Target, the broad specificity phosphatase PhoE from Micromonosporaceae: MIFVRHAMPVLDPAVPPARWHLGDEGRAAARLLRLPRDAYLVASDEPKAVETLRHAVPGAPVHQDPGFAEVHRPAAWQPDHRTLARAYVAGTHVPDGWEPPAAVTARFDAAVDRHRARAGTRLLVVATHGMALTCWLTAHALITADPARFWAGLRFPDLIEIDPADRKAPH

Starting design, a 79-residue minibinder: MSEGEPISKENLPRLMKQMKKKFKEFAASQGLEVSSLSRQQKLQIIKSLMKPYAPQLKAGGVTDEDLEKAYDKFLKSLE

Structure prediction before any mutation:
Amino acid sequence: MIFVRHAMPVLDPAVPPARWHLGDEGRAAARLLRLPRDAYLVASDEPKAVETLRHAVPGAPVHQDPGFAEVHRPAAWQPDHRTLARAYVAGTHVPDGWEPPAAVTARFDAAVDRHRARAGTRLLVVATHGMALTCWLTAHALITADPARFWAGLRFPDLIEIDPADRKAPH
Amino acid sequence: MSEGEPISKENLPRLMKQMKKKFKEFAASQGLEVSSLSRQQKLQIIKSLMKPYAPQLKAGGVTDEDLEKAYDKFLKSLE
Repeated sequence: MIFVRHAMPVLDPAVPPARWHLGDEGRAAARLLRLPRDAYLVASDEPKAVETLRHAVPGAPVHQDPGFAEVHRPAAWQPDHRTLARAYVAGTHVPDGWEPPAAVTARFDAAVDRHRARAGTRLLVVATHGMALTCWLTAHALITADPARFWAGLRFPDLIEIDPADRKAPH
Repeated sequence: MSEGEPISKENLPRLMKQMKKKFKEFAASQGLEVSSLSRQQKLQIIKSLMKPYAPQLKAGGVTDEDLEKAYDKFLKSLE
């Protein structure tokens, strides 16, 4: 299966991040993704994730599942988001009001299981977000790198290829 | 700047200085370094931050040309 971190959205201070759309630069970057035309495509229900797949595989159906949404957080601007995100994915700190990592892993697991079943023999492609993906990969021992370093190295967009047979039970 | 008070061309630099602080706070809140943002992204952010002040700017006689010049200066000030 392939996980896609969404392309860079329009960064609008007046709009909640969950509602951000791709701009011209993000759409152009999404069009450069090389994904199979016959893959089963699912995204989080956030527009930037859906639009990444729509531009990567024009004309293909894109399913949506909120189980792939980013870590839920308060809307208020918090200083130094990168430090908070690194601590969160490393498991050293859950900022006040942030979704617990176990809840993120549980909903992401359920969504992966649902869409693997629906995909059948097709390649499953999931468009999602940096922190949610890092938490899920870490919980299943699917990355060997330090989780904070892995998260910090993700690009907009990025492709992460995973063999489902390598998935391990969470702790 | 006071709420509802017209913002003149002479006072526009003071507003832009306040917007620079807000711009940096927003970027930090999103985990983004200002140097990693494209010109288009920076311009979109500052236009969004300025949107609530549009009536005060119009009442103060600030033209679209004045704003365009202020945005160019603002973008240069971000390095």

All structures and binding outcomes described here came from computation rather than measurement.

The site consisted mostly of target loops. Target Val10, Leu11, Pro13, Trp20 and Trp77 offered nonpolar surface, while Asp12, Glu25, His81 and Arg82 offered polar partners. From helix 1 of the binder, Phe26 lay against target Leu11, Asp12, Pro13, Trp20 and Trp77. Binder helix 2 ran along target Val10 to Pro13, and the loop between these helices formed hydrogen bonds to target Arg82 and Glu25. Every swap was made in the binder and compared with the running best, initially the starting design.

## Mutant 1: p.Gly31Asn

The swap p.Gly31Asn, in the binder's connecting loop, scored far below the starting design and was dropped. Gly31 had hydrogen-bonded to target Arg82 through its backbone. Asn31 also bonded to Arg82 and rested against both it and target Trp151, so the contacts did not explain the loss. Glycine can adopt backbone angles that strain other residues, and the loop may have needed that freedom.

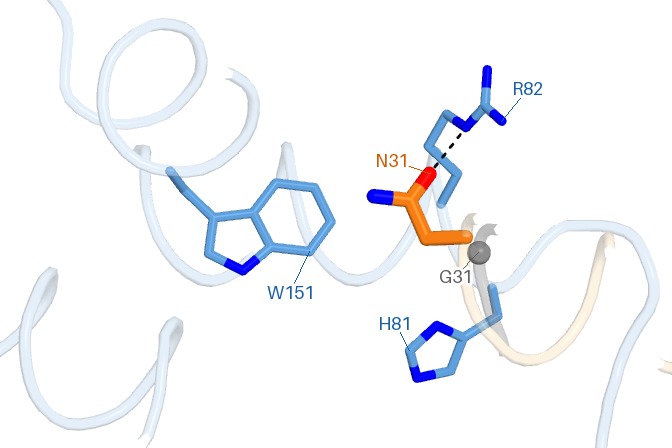
Close-up of p.Gly31Asn, with the old side chain in gray, the new one in orange, and target His81, Arg82 and Trp151 in blue. Each close-up shows one of several predicted models, with close polar atoms joined by dashes; the text follows the consensus of the predictions, so the two can differ.

## Mutant 2: p.Gln41Asn

In helix 2, p.Gln41Asn was predicted to boost binding, and this mutant became the running best. Gln41 had only grazed target Met8, Pro9 and Glu25, whereas Asn41 settled against target Leu11. Asparagine carries the same amide on a chain one carbon shorter, which probably fitted better beside this target loop.

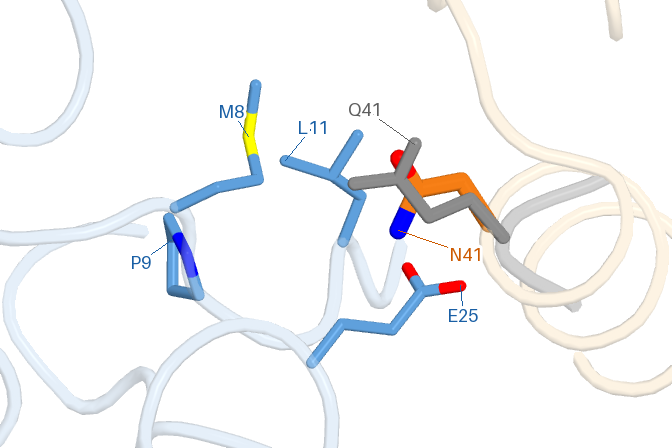
The p.Gln41Asn swap with target Met8, Pro9, Leu11 and Glu25.

## Mutant 3: p.Leu49Gln

A large predicted loss followed p.Leu49Gln in helix 2, so leucine stayed. Leu49 had sat against target Pro13, which Gln49 scarcely reached. Binder Ser48 also lost its packing against Pro13, and binder Glu25 and Phe26 lost theirs against target Trp77. A polar amide was probably a poor cover for the nonpolar proline ring.

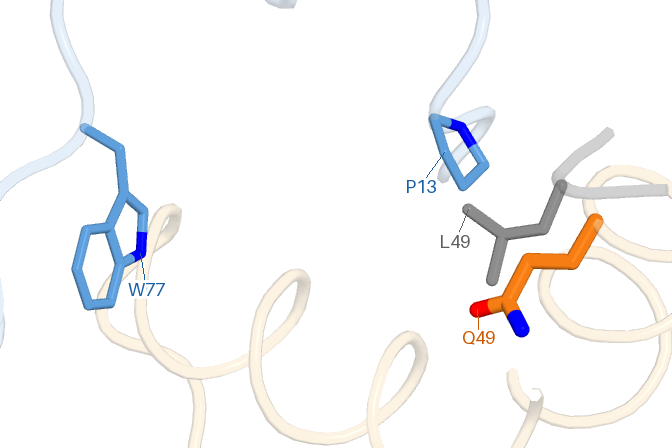
The p.Leu49Gln swap with target Pro13 and Trp77.

## Mutant 4: p.Gln44Arg

With p.Gln44Arg in helix 2, the design scored level with the running best and was not kept. Gln44 had contacted target Val10, and Arg44 extended this to target Asp12, though without a salt bridge. Binder Asn41 gained hydrogen bonds to the backbone of target Pro9 and Leu11, and binder Leu32 met target Phe156. Added contacts did not guarantee a predicted gain.

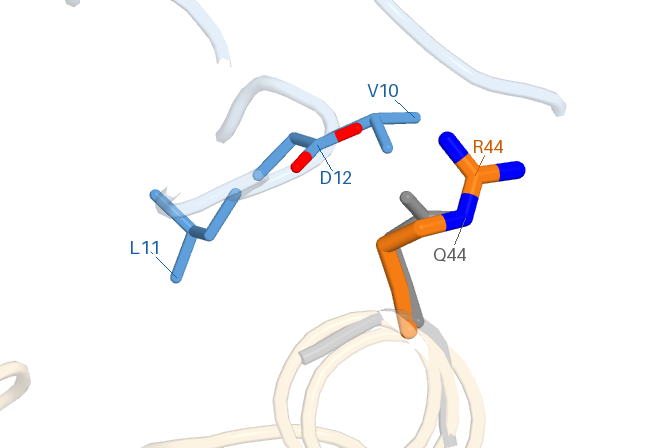
Target Val10, Leu11 and Asp12 around p.Gln44Arg.

## Mutant 5: p.Ile45Met

The helix 2 mutant p.Ile45Met was predicted to bind far worse and was discarded. Ile45 had spanned target Leu11 and Pro13, but Met45 held only Leu11. Binder Asn41 again gained its bonds to the target backbone, which did not compensate. Both side chains are hydrophobic, so shape was the likely issue, with branched isoleucine fitting better than flexible methionine.

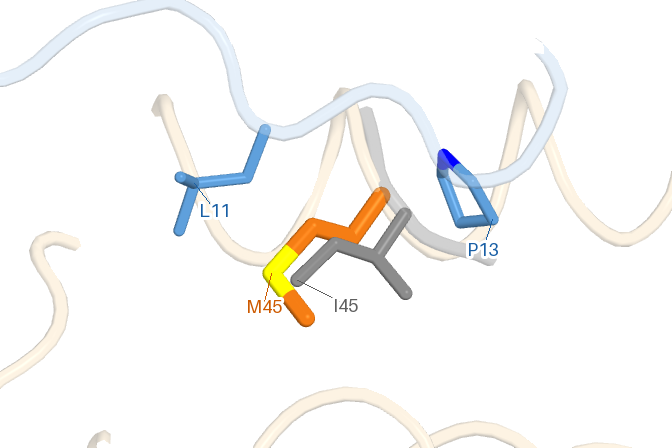
The p.Ile45Met swap beside target Leu11 and Pro13.

## Mutant 6: p.Ser29Gln

In helix 1, p.Ser29Gln was inferior by the score and was set aside. Gln29 kept the serine's contact with target Trp77 and added a hydrogen bond to the backbone of target Ala75, while binder Glu33 formed a salt bridge with target Arg82. However, binder Phe26 lost contact with Trp77. The longer side chain may have disturbed packing around that ring.

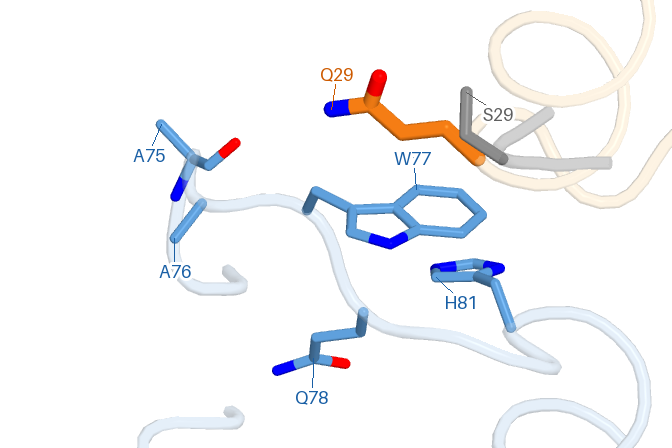
The p.Ser29Gln swap with target Ala75, Ala76, Trp77, Gln78 and His81.

## Mutant 7: p.Ala28Gly

The swap p.Ala28Gly in helix 1 was predicted to diminish binding, and alanine was retained. Ala28 had lightly brushed target Gln78, Pro79 and His81. Gly28 did likewise and also skimmed target Arg82. With so little change in contacts, a plausible cause was glycine's tendency to destabilize helices.

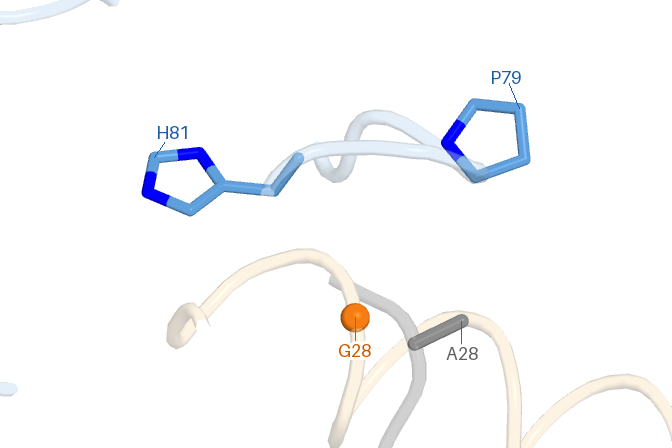
Target Pro79 and His81 near p.Ala28Gly.

## Mutant 8: p.Glu68Lys

Reversing a charge in helix 3 with p.Glu68Lys left the score essentially unchanged, and the swap was not carried forward. Neither residue made lasting contact with the target, which probably explained why the charge mattered little.

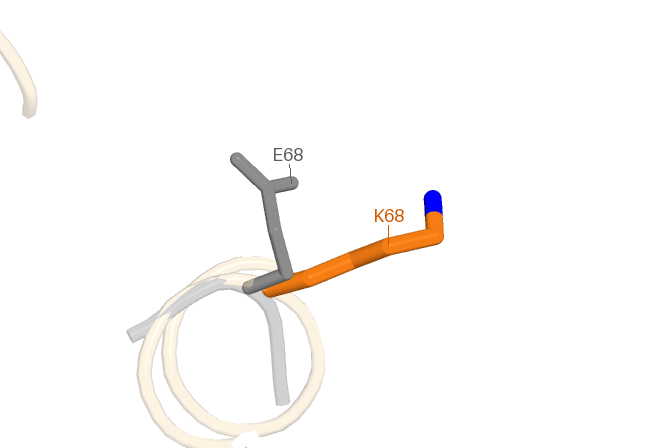
Close-up of p.Glu68Lys, with no target residue near enough to be drawn.

## Mutant 9: p.Ser29Asp

The helix 1 swap p.Ser29Asp scored far below the running best and was dropped. Ser29 had rested on target Trp77, whereas Asp29 made only glancing contact with target Ala76, Trp77, Gln78 and His81. Binder Glu25 and Phe26 lost their packing against Trp77 as well. A carboxylate is costly to remove from water, and it probably suited this aromatic surface poorly.

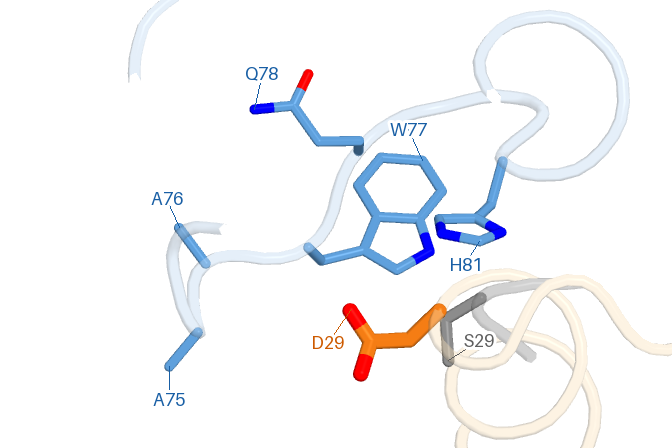
The p.Ser29Asp swap among target Ala75, Ala76, Trp77, Gln78 and His81.

## Mutant 10: p.Ser29Asn

At the same position, p.Ser29Asn gave a predicted loss, so serine remained. Asn29 preserved the contact with target Trp77. Binder Glu33 gained a salt bridge to target Arg82, but binder Gly31 lost its backbone bond to that arginine. Glutamine, aspartate and asparagine are all larger than serine, suggesting limited room here, with a further penalty for negative charge.

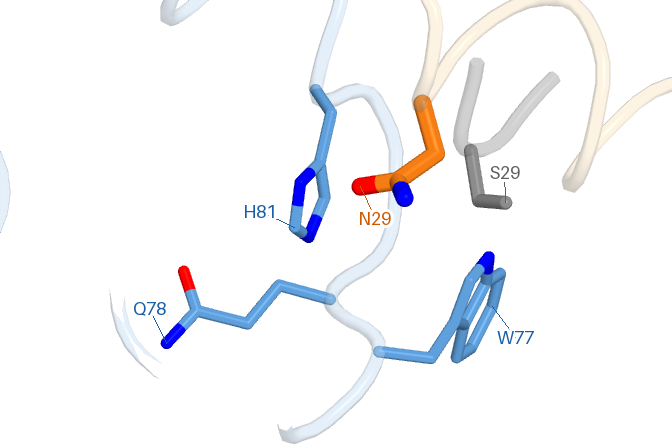
The p.Ser29Asn swap with target Trp77, Gln78 and His81.

## Mutant 11: p.Phe26His

The helix 1 mutant p.Phe26His was far inferior by the score and was not kept. In the running best, Phe26 touched target Leu11, Pro13, Trp20 and Trp77. With histidine, the binder could not be placed reliably, so no new contacts could be read. The smaller, more polar ring probably failed to satisfy this hydrophobic patch.

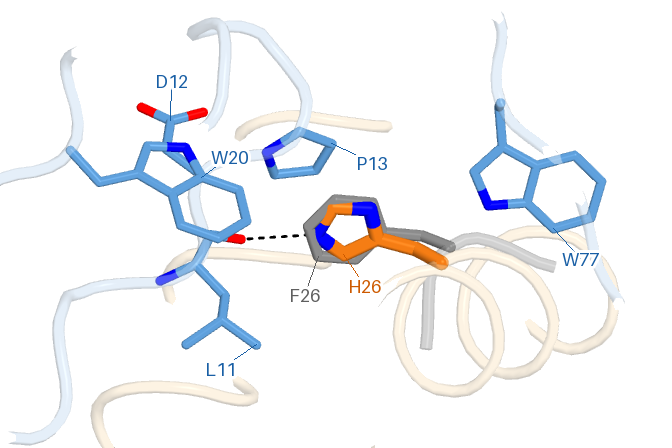
Target Leu11, Asp12, Pro13, Trp20 and Trp77 around p.Phe26His.

## Mutant 12: p.Phe26Arg

The swap p.Phe26Arg was predicted to diminish binding greatly, and phenylalanine stayed. Its contacts with target Leu11, Pro13, Trp20 and Trp77 gave way to a complex too uncertain to interpret. Arginine is long and charged, quite unlike histidine in shape, so the shared result suggested a need for a nonpolar side chain here.

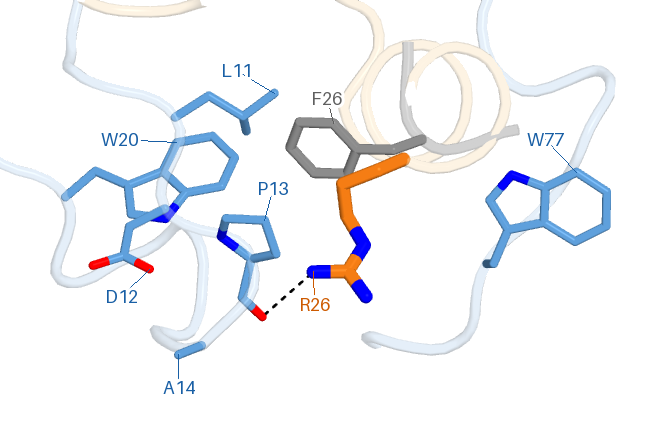
The p.Phe26Arg swap with target Leu11 to Ala14, Trp20 and Trp77.

## Mutant 13: p.Gln44Ile

In helix 2, p.Gln44Ile scored above the running best and was carried forward alongside Asn41. Gln44 had leaned on target Val10, and Ile44 covered both Val10 and Asp12. Binder Asn41 gained hydrogen bonds to the backbone of target Pro9 and Leu11, and binder Ala28 met target Pro79, although binder Gln40 lost contact with target Glu25.

Arg44 had reached the same target residues and brought the same Asn41 bonds with no predicted gain, so those contacts alone did not explain the result. A compact hydrophobic side chain may simply have matched Val10 better.

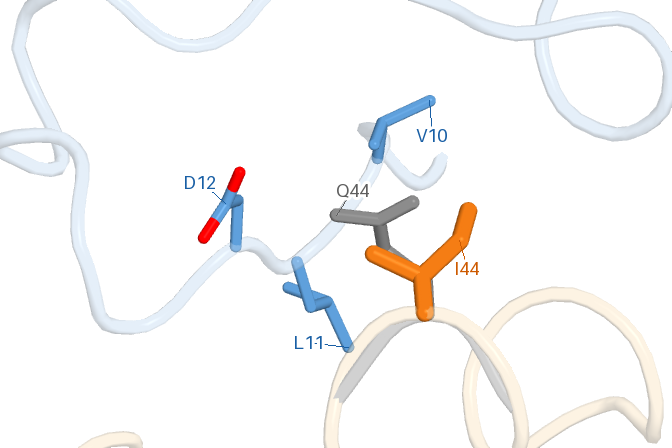
The p.Gln44Ile swap beside target Val10, Leu11 and Asp12.

## Mutant 14: p.Ser29Gln

Repeated on the design carrying Ile44, p.Ser29Gln was predicted to bind worse and was dropped. Gln29 touched target Trp77, as serine had, and bonded to the backbone of target Ala75 and Ala76. Yet binder Phe26 again lost Trp77, and binder Ala28 lost target Pro79. The new hydrogen bonds apparently did not repay the lost packing.

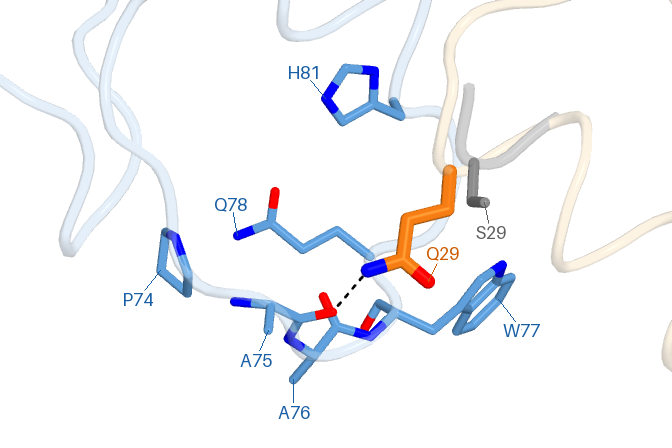
The p.Ser29Gln swap with target Pro74 to Gln78 and His81.

## Mutant 15: p.Glu25Ile

The swap p.Glu25Ile in binder helix 1 brought a predicted gain and joined Asn41 and Ile44 in the running best. Both the old and new side chains lay against target Trp77, and binder Ser29 gained contact with target Gln78. Isoleucine probably offered the indole ring a better nonpolar partner than charged glutamate had.

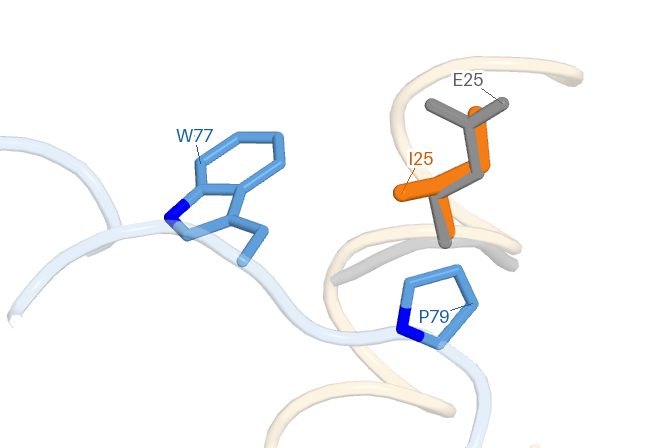
The binder swap p.Glu25Ile with target Trp77 and Pro79.

## Mutant 16: p.Gly31Asn

On the updated running best, the loop swap p.Gly31Asn produced a large predicted loss and was discarded. In place of glycine's backbone bond to target Arg82, Asn31 again bonded to that residue and pressed against it and target Trp151. Polar contacts appeared elsewhere, but binder Ala28 and Ser29 lost target Pro79 and Gln78, respectively. The same outcome in two backgrounds supported the inference that the loop favored glycine.

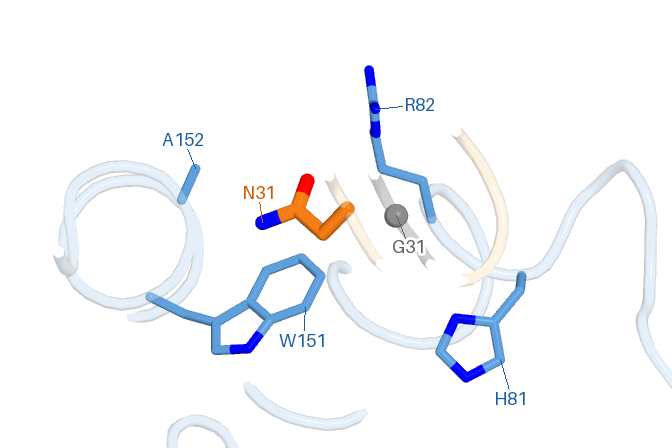
The p.Gly31Asn swap with target His81, Arg82, Trp151 and Ala152.

## Mutant 17: p.Lys22Arg

The helix 1 mutant p.Lys22Arg scored about the same as the running best, so lysine was retained. Lys22 had hardly reached target Trp77, whereas Arg22 lay against it. Arginine can pair well with aromatic rings, but any benefit here may have been offset by restraining a flexible side chain.

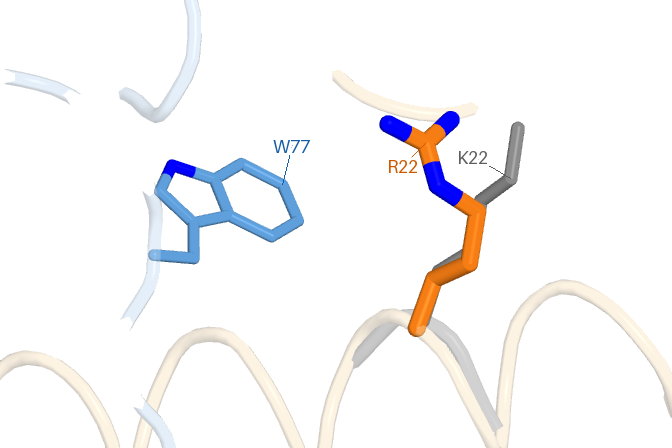
The p.Lys22Arg swap beside target Trp77.

## Mutant 18: p.Ala28Ile

With p.Ala28Ile in helix 1, the design was predicted to bind far worse and was not kept. Both residues contacted target Pro79, so the contacts offered no explanation. Glycine had also scored below alanine here, suggesting that the position favored a small residue with a strong preference for helices.

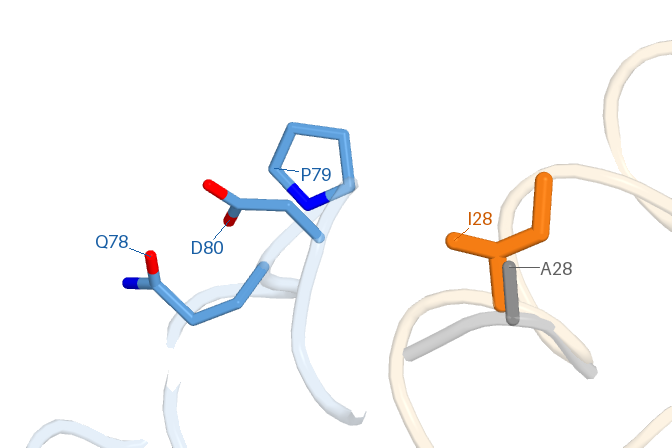
Target Gln78, Pro79 and Asp80 near p.Ala28Ile.

## The overall best

The best design combined p.Glu25Ile, p.Gln41Asn and p.Gln44Ile. It scored far above the start, and its interface was predicted with confidence.

Final sequence: MSEGEPISKENLPRLMKQMKKKFKIFAASQGLEVSSLSRQNKLIIIKSLMKPYAPQLKAGGVTDEDLEKAYDKFLKSLE

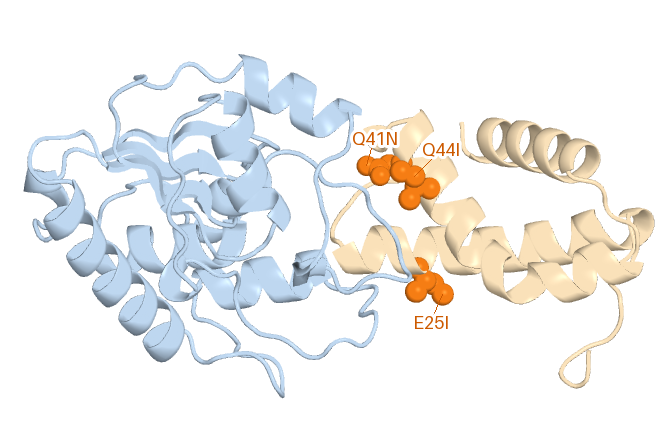
The whole final complex, with the target in pale blue, the binder in pale orange and the side chains that differ from the start as orange spheres.

## What the predictions favored

The predictions favored nonpolar cover for the target's nonpolar surface. Binder Phe26 joined target Leu11, Pro13, Trp20 and Trp77, while binder Ile45 and Leu49 covered Pro13. Isoleucine was preferred at binder position 25, against target Trp77, and at position 44, against target Val10.

Around this core, short side chains were favored: binder Asn41 bonding to the backbone of target Pro9 and Leu11, Ala28 beside target Pro79, Ser29 beside target Trp77 and Gln78, and Gly31 presenting its backbone to target Arg82. Binder Gln30, Leu32, Ser38 and Ser48 also contacted the target, but their preferences went untested.

The predictions argued against polar replacements at binder positions 26 and 49, methionine at 45, glycine or isoleucine at 28, and the larger residues tried at 29 and 31, even when these added hydrogen bonds.